Biochemist: The target is the enamine deaminase RidA from Bradyrhizobium: MVKRILPYEGLLHEVVEHAGVLYIGGIVPEDTSQDMSGQANDVLGQLSRLLDTLGSDMANVLQVTIFMTDLSEKAAFNAAWKAHFAGAHLPARAAVGVADLGPDVKLEMTAIAARVGAA

The starting minibinder is: LDLRGLPSAEARARMRARAEALEAEGYEVEEIEEVPLGDSLLVYIVLARDGVYRYLMVRVDAATGRALAAPELKRR

Structure prediction before any mutation:
Amino acid sequence: MVKRILPYEGLLHEVVEHAGVLYIGGIVPEDTSQDMSGQANDVLGQLSRLLDTLGSDMANVLQVTIFMTDLSEKAAFNAAWKAHFAGAHLPARAAVGVADLGPDVKLEMTAIAARVGAA
Amino acid sequence: LDLRGLPSAEARARMRARAEALEAEGYEVEEIEEVPLGDSLLVYIVLARDGVYRYLMVRVDAATGRALAAPELKRR
Repeated sequence: MVKRILPYEGLLHEVVEHAGVLYIGGIVPEDTSQDMSGQANDVLGQLSRLLDTLGSDMANVLQVTIFMTDLSEKAAFNAAWKAHFAGAHLPARAAVGVADLGPDVKLEMTAIAARVGAA
Repeated sequence: LDLRGLPSAEARARMRARAEALEAEGYEVEEIEEVPLGDSLLVYIVLARDGVYRYLMVRVDAATGRALAAPELKRR
């Protein structure tokens, strides 16, 4: 059974759950006035809190895709990234450059995670 | 909103009070749902105002009836 969680504007759900796997829609920073380090910590913090709510955690993240408008800032992103994951729990990842993510948004991130205790 | 550890009825009551406060600020409730998630139940309220969304959530342990997590999220 597919579970669709947190509808948004009749266009999407923030999370879809199936068979113990969480498919998490795009997360953008709440505070876009910050530099890449600040926006990255904002997005990664949002992911962590959402996972806790859904019965998961950062150790159970399977895959992350990051979209950035300026790949020259990737080192700043990577520093924030490393602060949010234990090395043994680093997920599959791609970071990709894109033309635009809306006003002052430096990154958007999607994720796939397993619920804790799902078989 | 810190509901962790509370009985389900109290956690839900505080979530409703927060929703009423948001409605007083001009938000409208768009959805109230309960979703089974393994051995827990996720209860949430979706509120929106002018394209800004607020999500009030509580995850409740089905066996103990106690709140395990209770964030509020905002989306623009």

Every structure and binding outcome here is a prediction from a modeled interface, not a measurement.

In the first round, binder Y55 lies against target L6 and E14 and hydrogen-bonds to E14. Is Y55W expected to enhance or reduce affinity?

Structural biologist: It is expected to reduce it. Tryptophan keeps both neighbors and adds target Y8, but loses the hydrogen bond. The tyrosine hydroxyl probably suits the E14 carboxylate better than extra ring surface does.

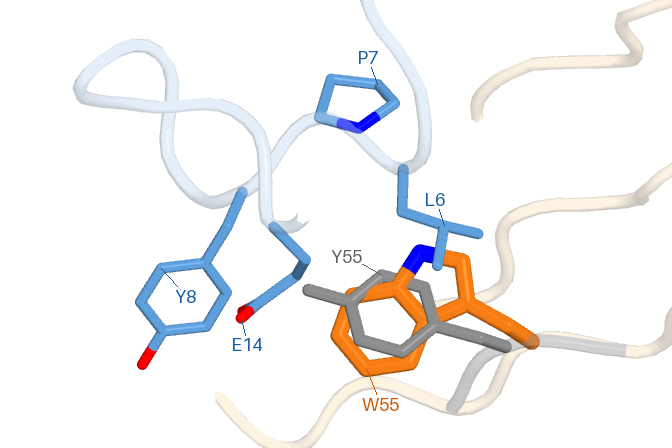
Y55W near target L6, P7, Y8 and E14, with the old side chain gray, the new one orange and target residues blue. These views use one predicted model apiece and draw its polar contacts as dashes; the description keeps to bonds found in a majority of the models.

Biochemist: Binder Y44 covers target I5, L6 and P7 and hydrogen-bonds to the L6 backbone. Would Y44F hurt the binder's grip?

Structural biologist: No, predicted binding holds steady. Phenylalanine covers the same residues without the hydrogen bond, suggesting that this hydroxyl is dispensable. Only improvements carry forward, so Y44 stays.

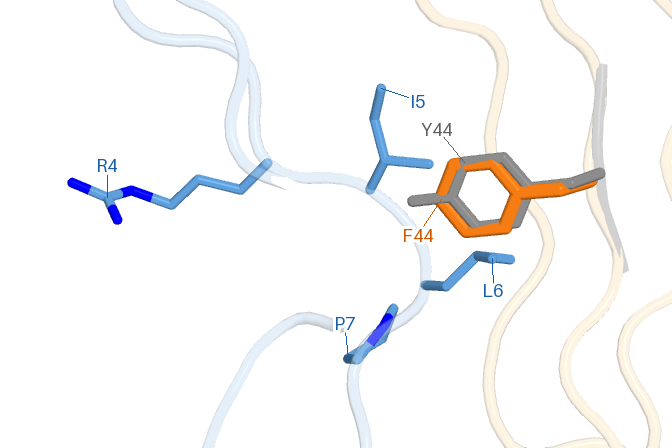
Y44F beside target R4, I5, L6 and P7.

Biochemist: Binder R4 forms a salt bridge with target D52, binder A69 also touches D52, and binder V46 meets target L6 and P7. Say we engineer in R4E, V46K and A69R together. Gain, loss, or no real change?

Structural biologist: A large predicted loss, with no reliable placement of the binder. Glutamate may repel D52, and lysine may bring charge into a nonpolar contact, but no single swap can be blamed.

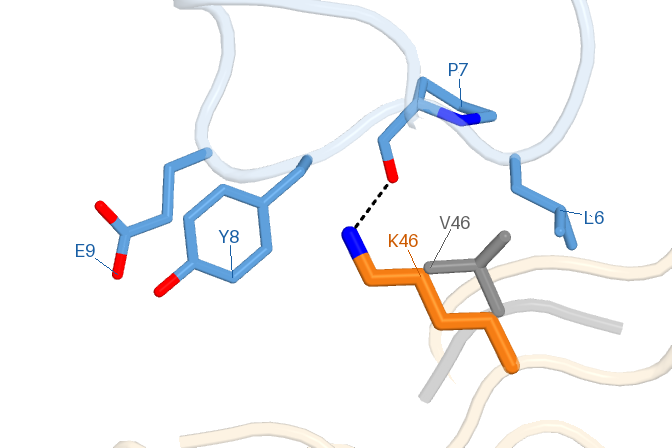
V46K with target L6, P7, Y8 and E9.

Biochemist: Binder L42, on the second strand, touches target I5. Should L42Y raise or lower affinity?

Structural biologist: It is expected to lower it sharply. The model finds no convincing bound arrangement, so contacts cannot explain it. Perhaps the rigid, polar-tipped ring does not fit here.

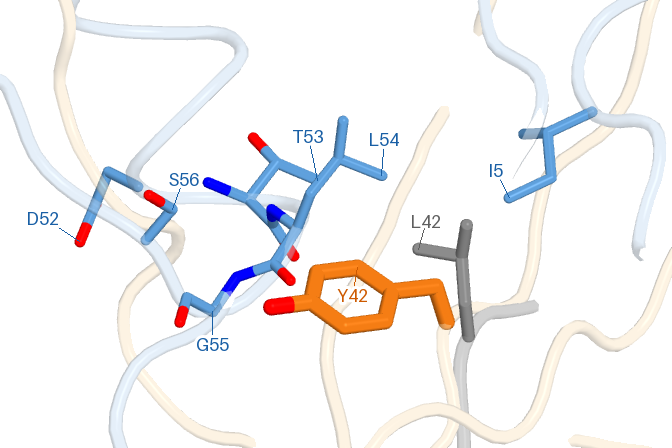
L42Y laid onto the earlier design's pose, with target I5 and D52 through S56.

Biochemist: Binder P36 makes a backbone hydrogen bond to target K3. Would P36S weaken the hold?

Structural biologist: No, modeled binding stays about level. Serine makes the same bond, which presumably asks little of the side chain.

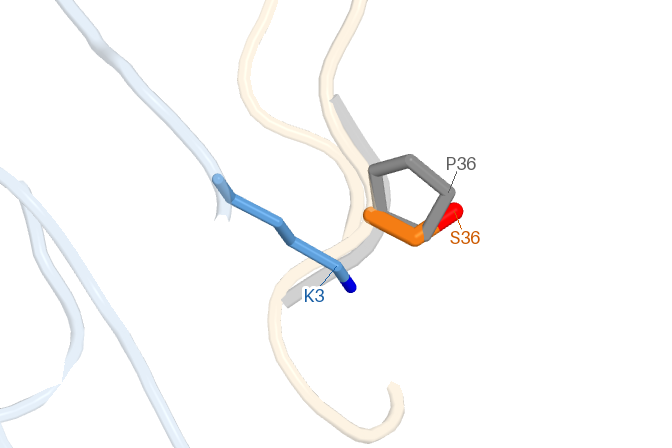
P36S next to target K3.

Biochemist: Binder R75 rests against target Y8 and E14, forming a salt bridge with E14. With R75K, gain, loss, or no real change?

Structural biologist: No real change is predicted. Lysine preserves those contacts and the bridge, so either positive side chain seems to serve.

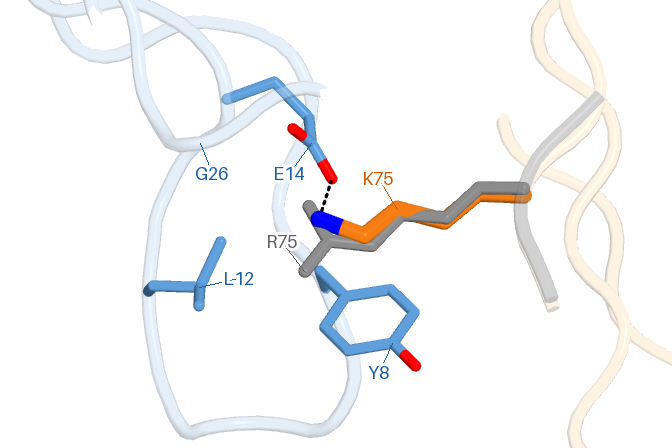
R75K among target Y8, L12, E14 and G26.

Biochemist: Binder R59 hydrogen-bonds to the backbone of target D52 and T53 and lies along T53, L54 and G55. Is R59W expected to enhance or reduce affinity?

Structural biologist: It is expected to reduce it. Tryptophan retains the packing but neither hydrogen bond. Arginine probably suits the backbone carbonyls exposed where this target helix ends.

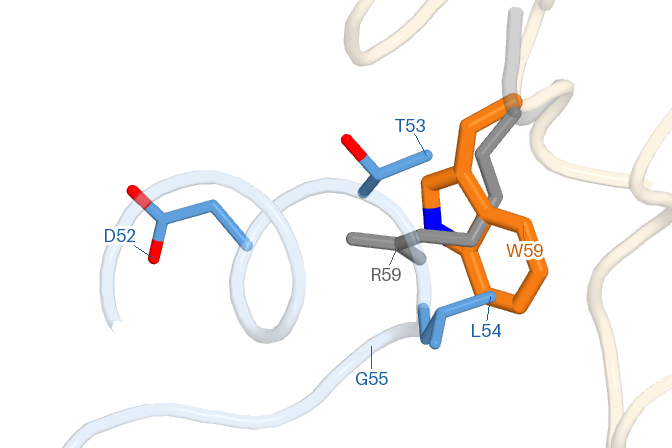
R59W with target D52, T53, L54 and G55.

Biochemist: Back to binder Y44, over target I5, L6 and P7. Would Y44M hurt the grip?

Structural biologist: Yes, predicted binding weakens. Methionine reaches I5 and L6 but loses P7 and the hydrogen bond. Since phenylalanine manages without that bond, the missing ring is the likelier cause.

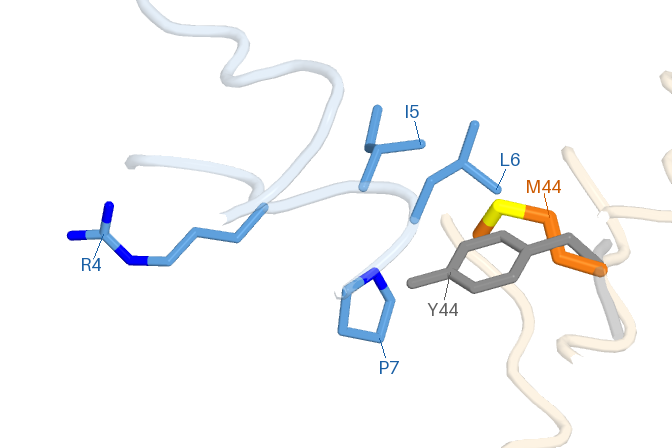
Y44M beside target R4, I5, L6 and P7.

Biochemist: Say we put Y44L against that same target stretch. Gain, loss, or no real change?

Structural biologist: A predicted loss. Leucine touches only target L6, suggesting that hydrophobicity cannot replace a broad, flat ring.

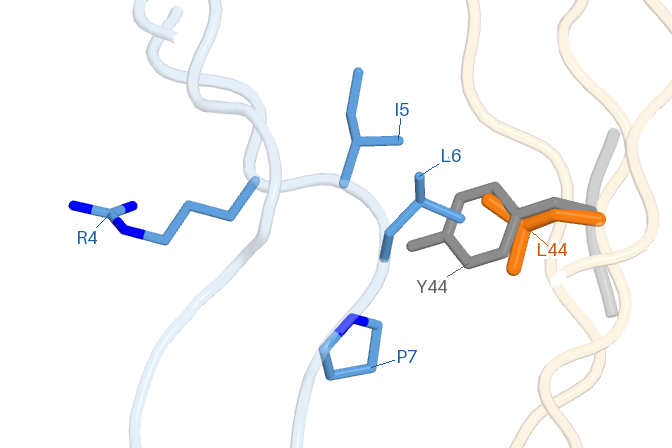
Y44L near target R4, I5, L6 and P7.

Biochemist: Binder L42 contacts just target I5. Is L42M expected to be affinity-enhancing or affinity-reducing?

Structural biologist: Expected to be neither. Methionine adds target L6, T53 and L54, yet those contacts bring no clear benefit. Its flexibility may let it fit where tyrosine cannot.

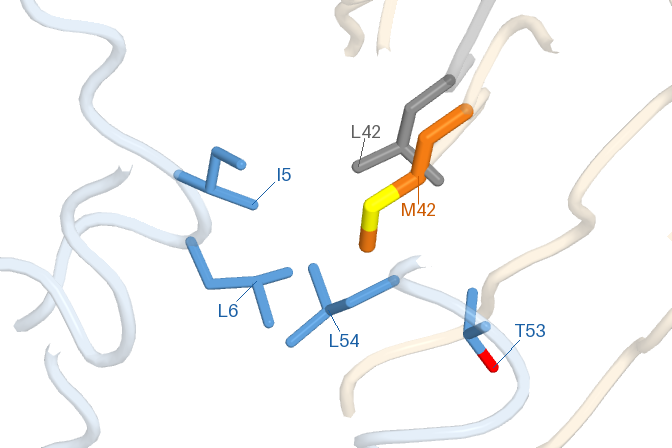
L42M among target I5, L6, T53 and L54.

Biochemist: Would R75V, replacing the binder arginine at target Y8 and E14, loosen the grip?

Structural biologist: No, binding is predicted to hold. Valine only grazes target E14 and Q46, but binder R76 takes over the Y8 contact and the E14 salt bridge, which may compensate.

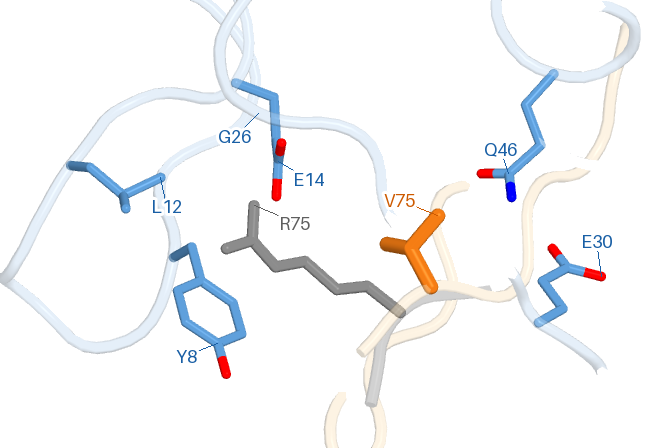
R75V with target Y8, L12, E14, G26, E30 and Q46.

Biochemist: Binder L73, on the fourth strand, hardly reaches target L50. Say we introduce L73F. Gain, loss, or no real change?

Structural biologist: A predicted gain. Phenylalanine settles against target Q46, R49 and L50, probably covering helix surface that leucine leaves open. This variant becomes the running best.

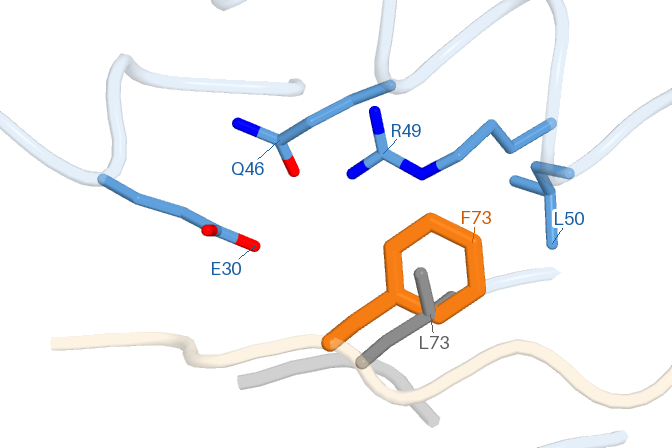
L73F near target E30, Q46, R49 and L50.

Biochemist: In that design, binder R59 touches target T53 and still bonds to the D52 and T53 backbone. Should R59I raise or lower affinity?

Structural biologist: It is expected to lower it greatly. Isoleucine touches T53 but makes neither hydrogen bond, and binder R4 loses its bridge to target D52. As with tryptophan, the lost backbone bonds are a likely cause.

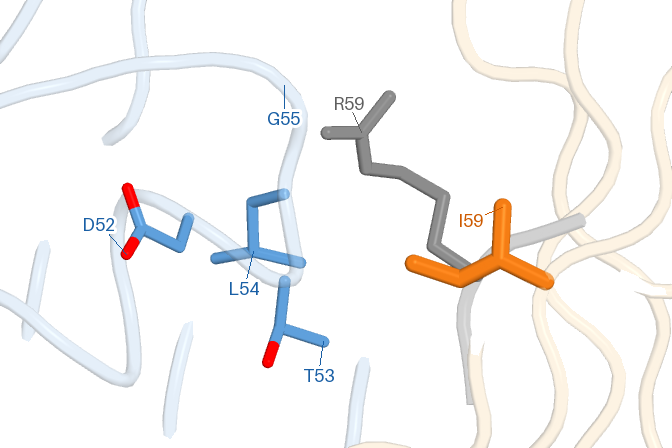
R59I beside target D52, T53, L54 and G55.

Biochemist: Binder Y44 still spans target I5, L6 and P7. Would Y44V hurt binding?

Structural biologist: Yes, modeled binding is weaker. Valine retains only L6, and new hydrogen bonds elsewhere apparently fail to compensate. That again points to the ring.

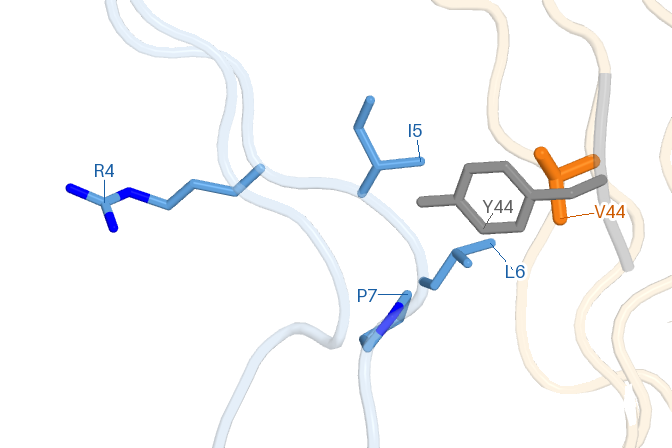
Y44V with target R4, I5, L6 and P7.

Biochemist: Binder K74 leans on target E30 and makes a backbone hydrogen bond to it. With K74A, gain, loss, or no real change?

Structural biologist: No real change is predicted. Alanine gives up the packing but keeps the bond, so the lysine side chain seems to add little. The running best keeps K74.

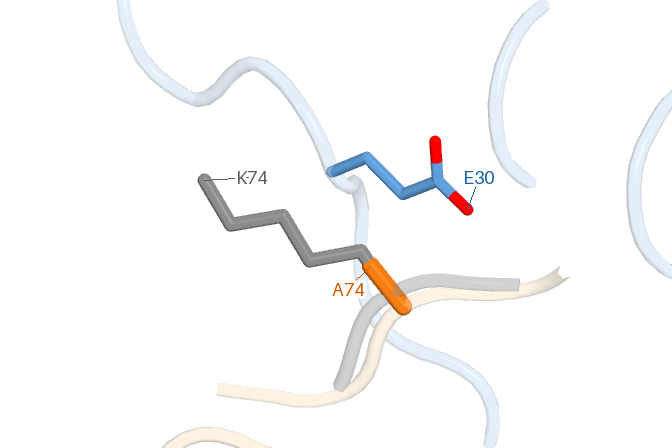
K74A next to target E30.

Biochemist: Binder P71, also on the fourth strand, touches target T53. Is P71E expected to enhance or reduce affinity?

Structural biologist: It is expected to enhance it. Glutamate keeps the T53 contact and forms a salt bridge with target R49, while binder R59 gains one with target D52. Charge pairing plausibly explains the gain, and P71E joins L73F in the running best.

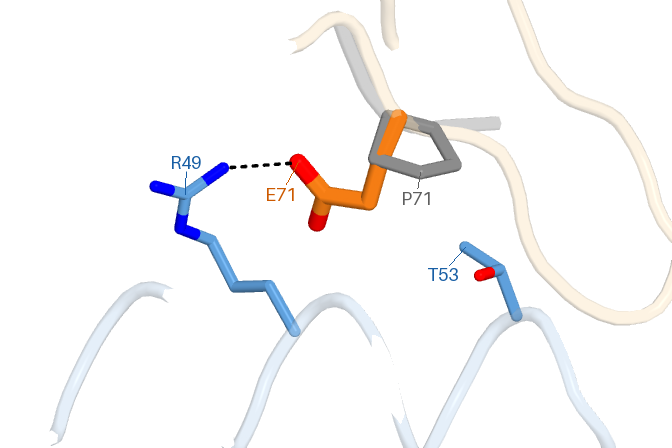
P71E near target R49 and T53.

Biochemist: This round combines E33S, A62Q and F73R. Binder E33, on the first strand, and A62, in a loop, have no lasting target contact, while F73 meets target Q46, R49 and L50. Would these swaps hurt the grip?

Structural biologist: No, they are predicted to improve it, and all carry forward. Binder R73 hydrogen-bonds to the side chain and backbone of target Q46 while still touching L50, and binder E71 gains a hydrogen bond to target T53. Binder S33 and Q62 form no steady contacts. The new bonds may help, but no variant separates the three swaps.

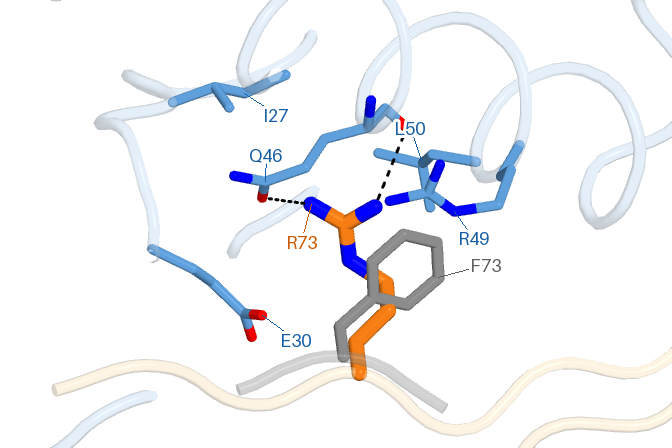
F73R among target I27, E30, Q46, R49 and L50.

Biochemist: Which design comes out best overall?

Structural biologist: That one, which is predicted to bind far better than the start and has a confidently modeled interface. It carries E33S, A62Q, P71E and L73R: LDLRGLPSAEARARMRARAEALEAEGYEVEEISEVPLGDSLLVYIVLARDGVYRYLMVRVDQATGRALAAEERKRR

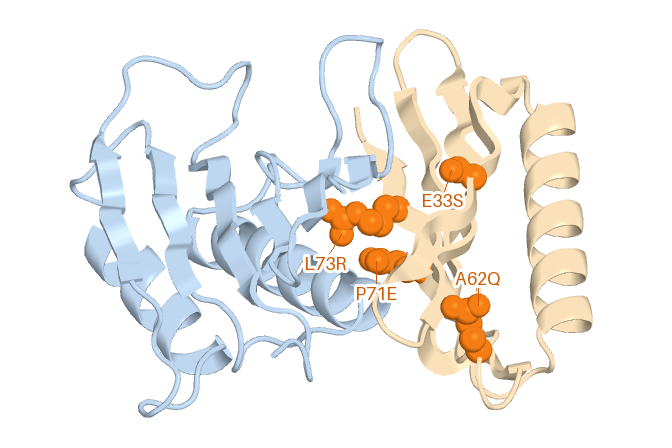
The whole final complex, with the target pale blue, the binder pale orange and side chains that differ from the start as orange spheres.

Biochemist: What does this target want from a binder?

Structural biologist: Along target I5, L6 and P7, the predictions favor an aromatic ring at binder position 44, either tyrosine or phenylalanine. They prefer tyrosine to tryptophan at binder 55, facing target E14, and accept leucine or methionine at binder 42.

Along the target helix, they favor well-placed polar partners: binder R59 for the backbone of target D52 and T53, and binder E71 for target R49. Binder 73 does better when it reaches target Q46 and L50, as phenylalanine or, alongside its companion swaps, arginine. Binder positions 36, 74 and 75 look more forgiving, probably because the backbone or a neighbor can supply the contact.

On the binder, the predictions argue against nonaromatic replacements at 44, tyrosine at 42, hydrophobic replacements at 59, and the combination of R4E, V46K and A69R.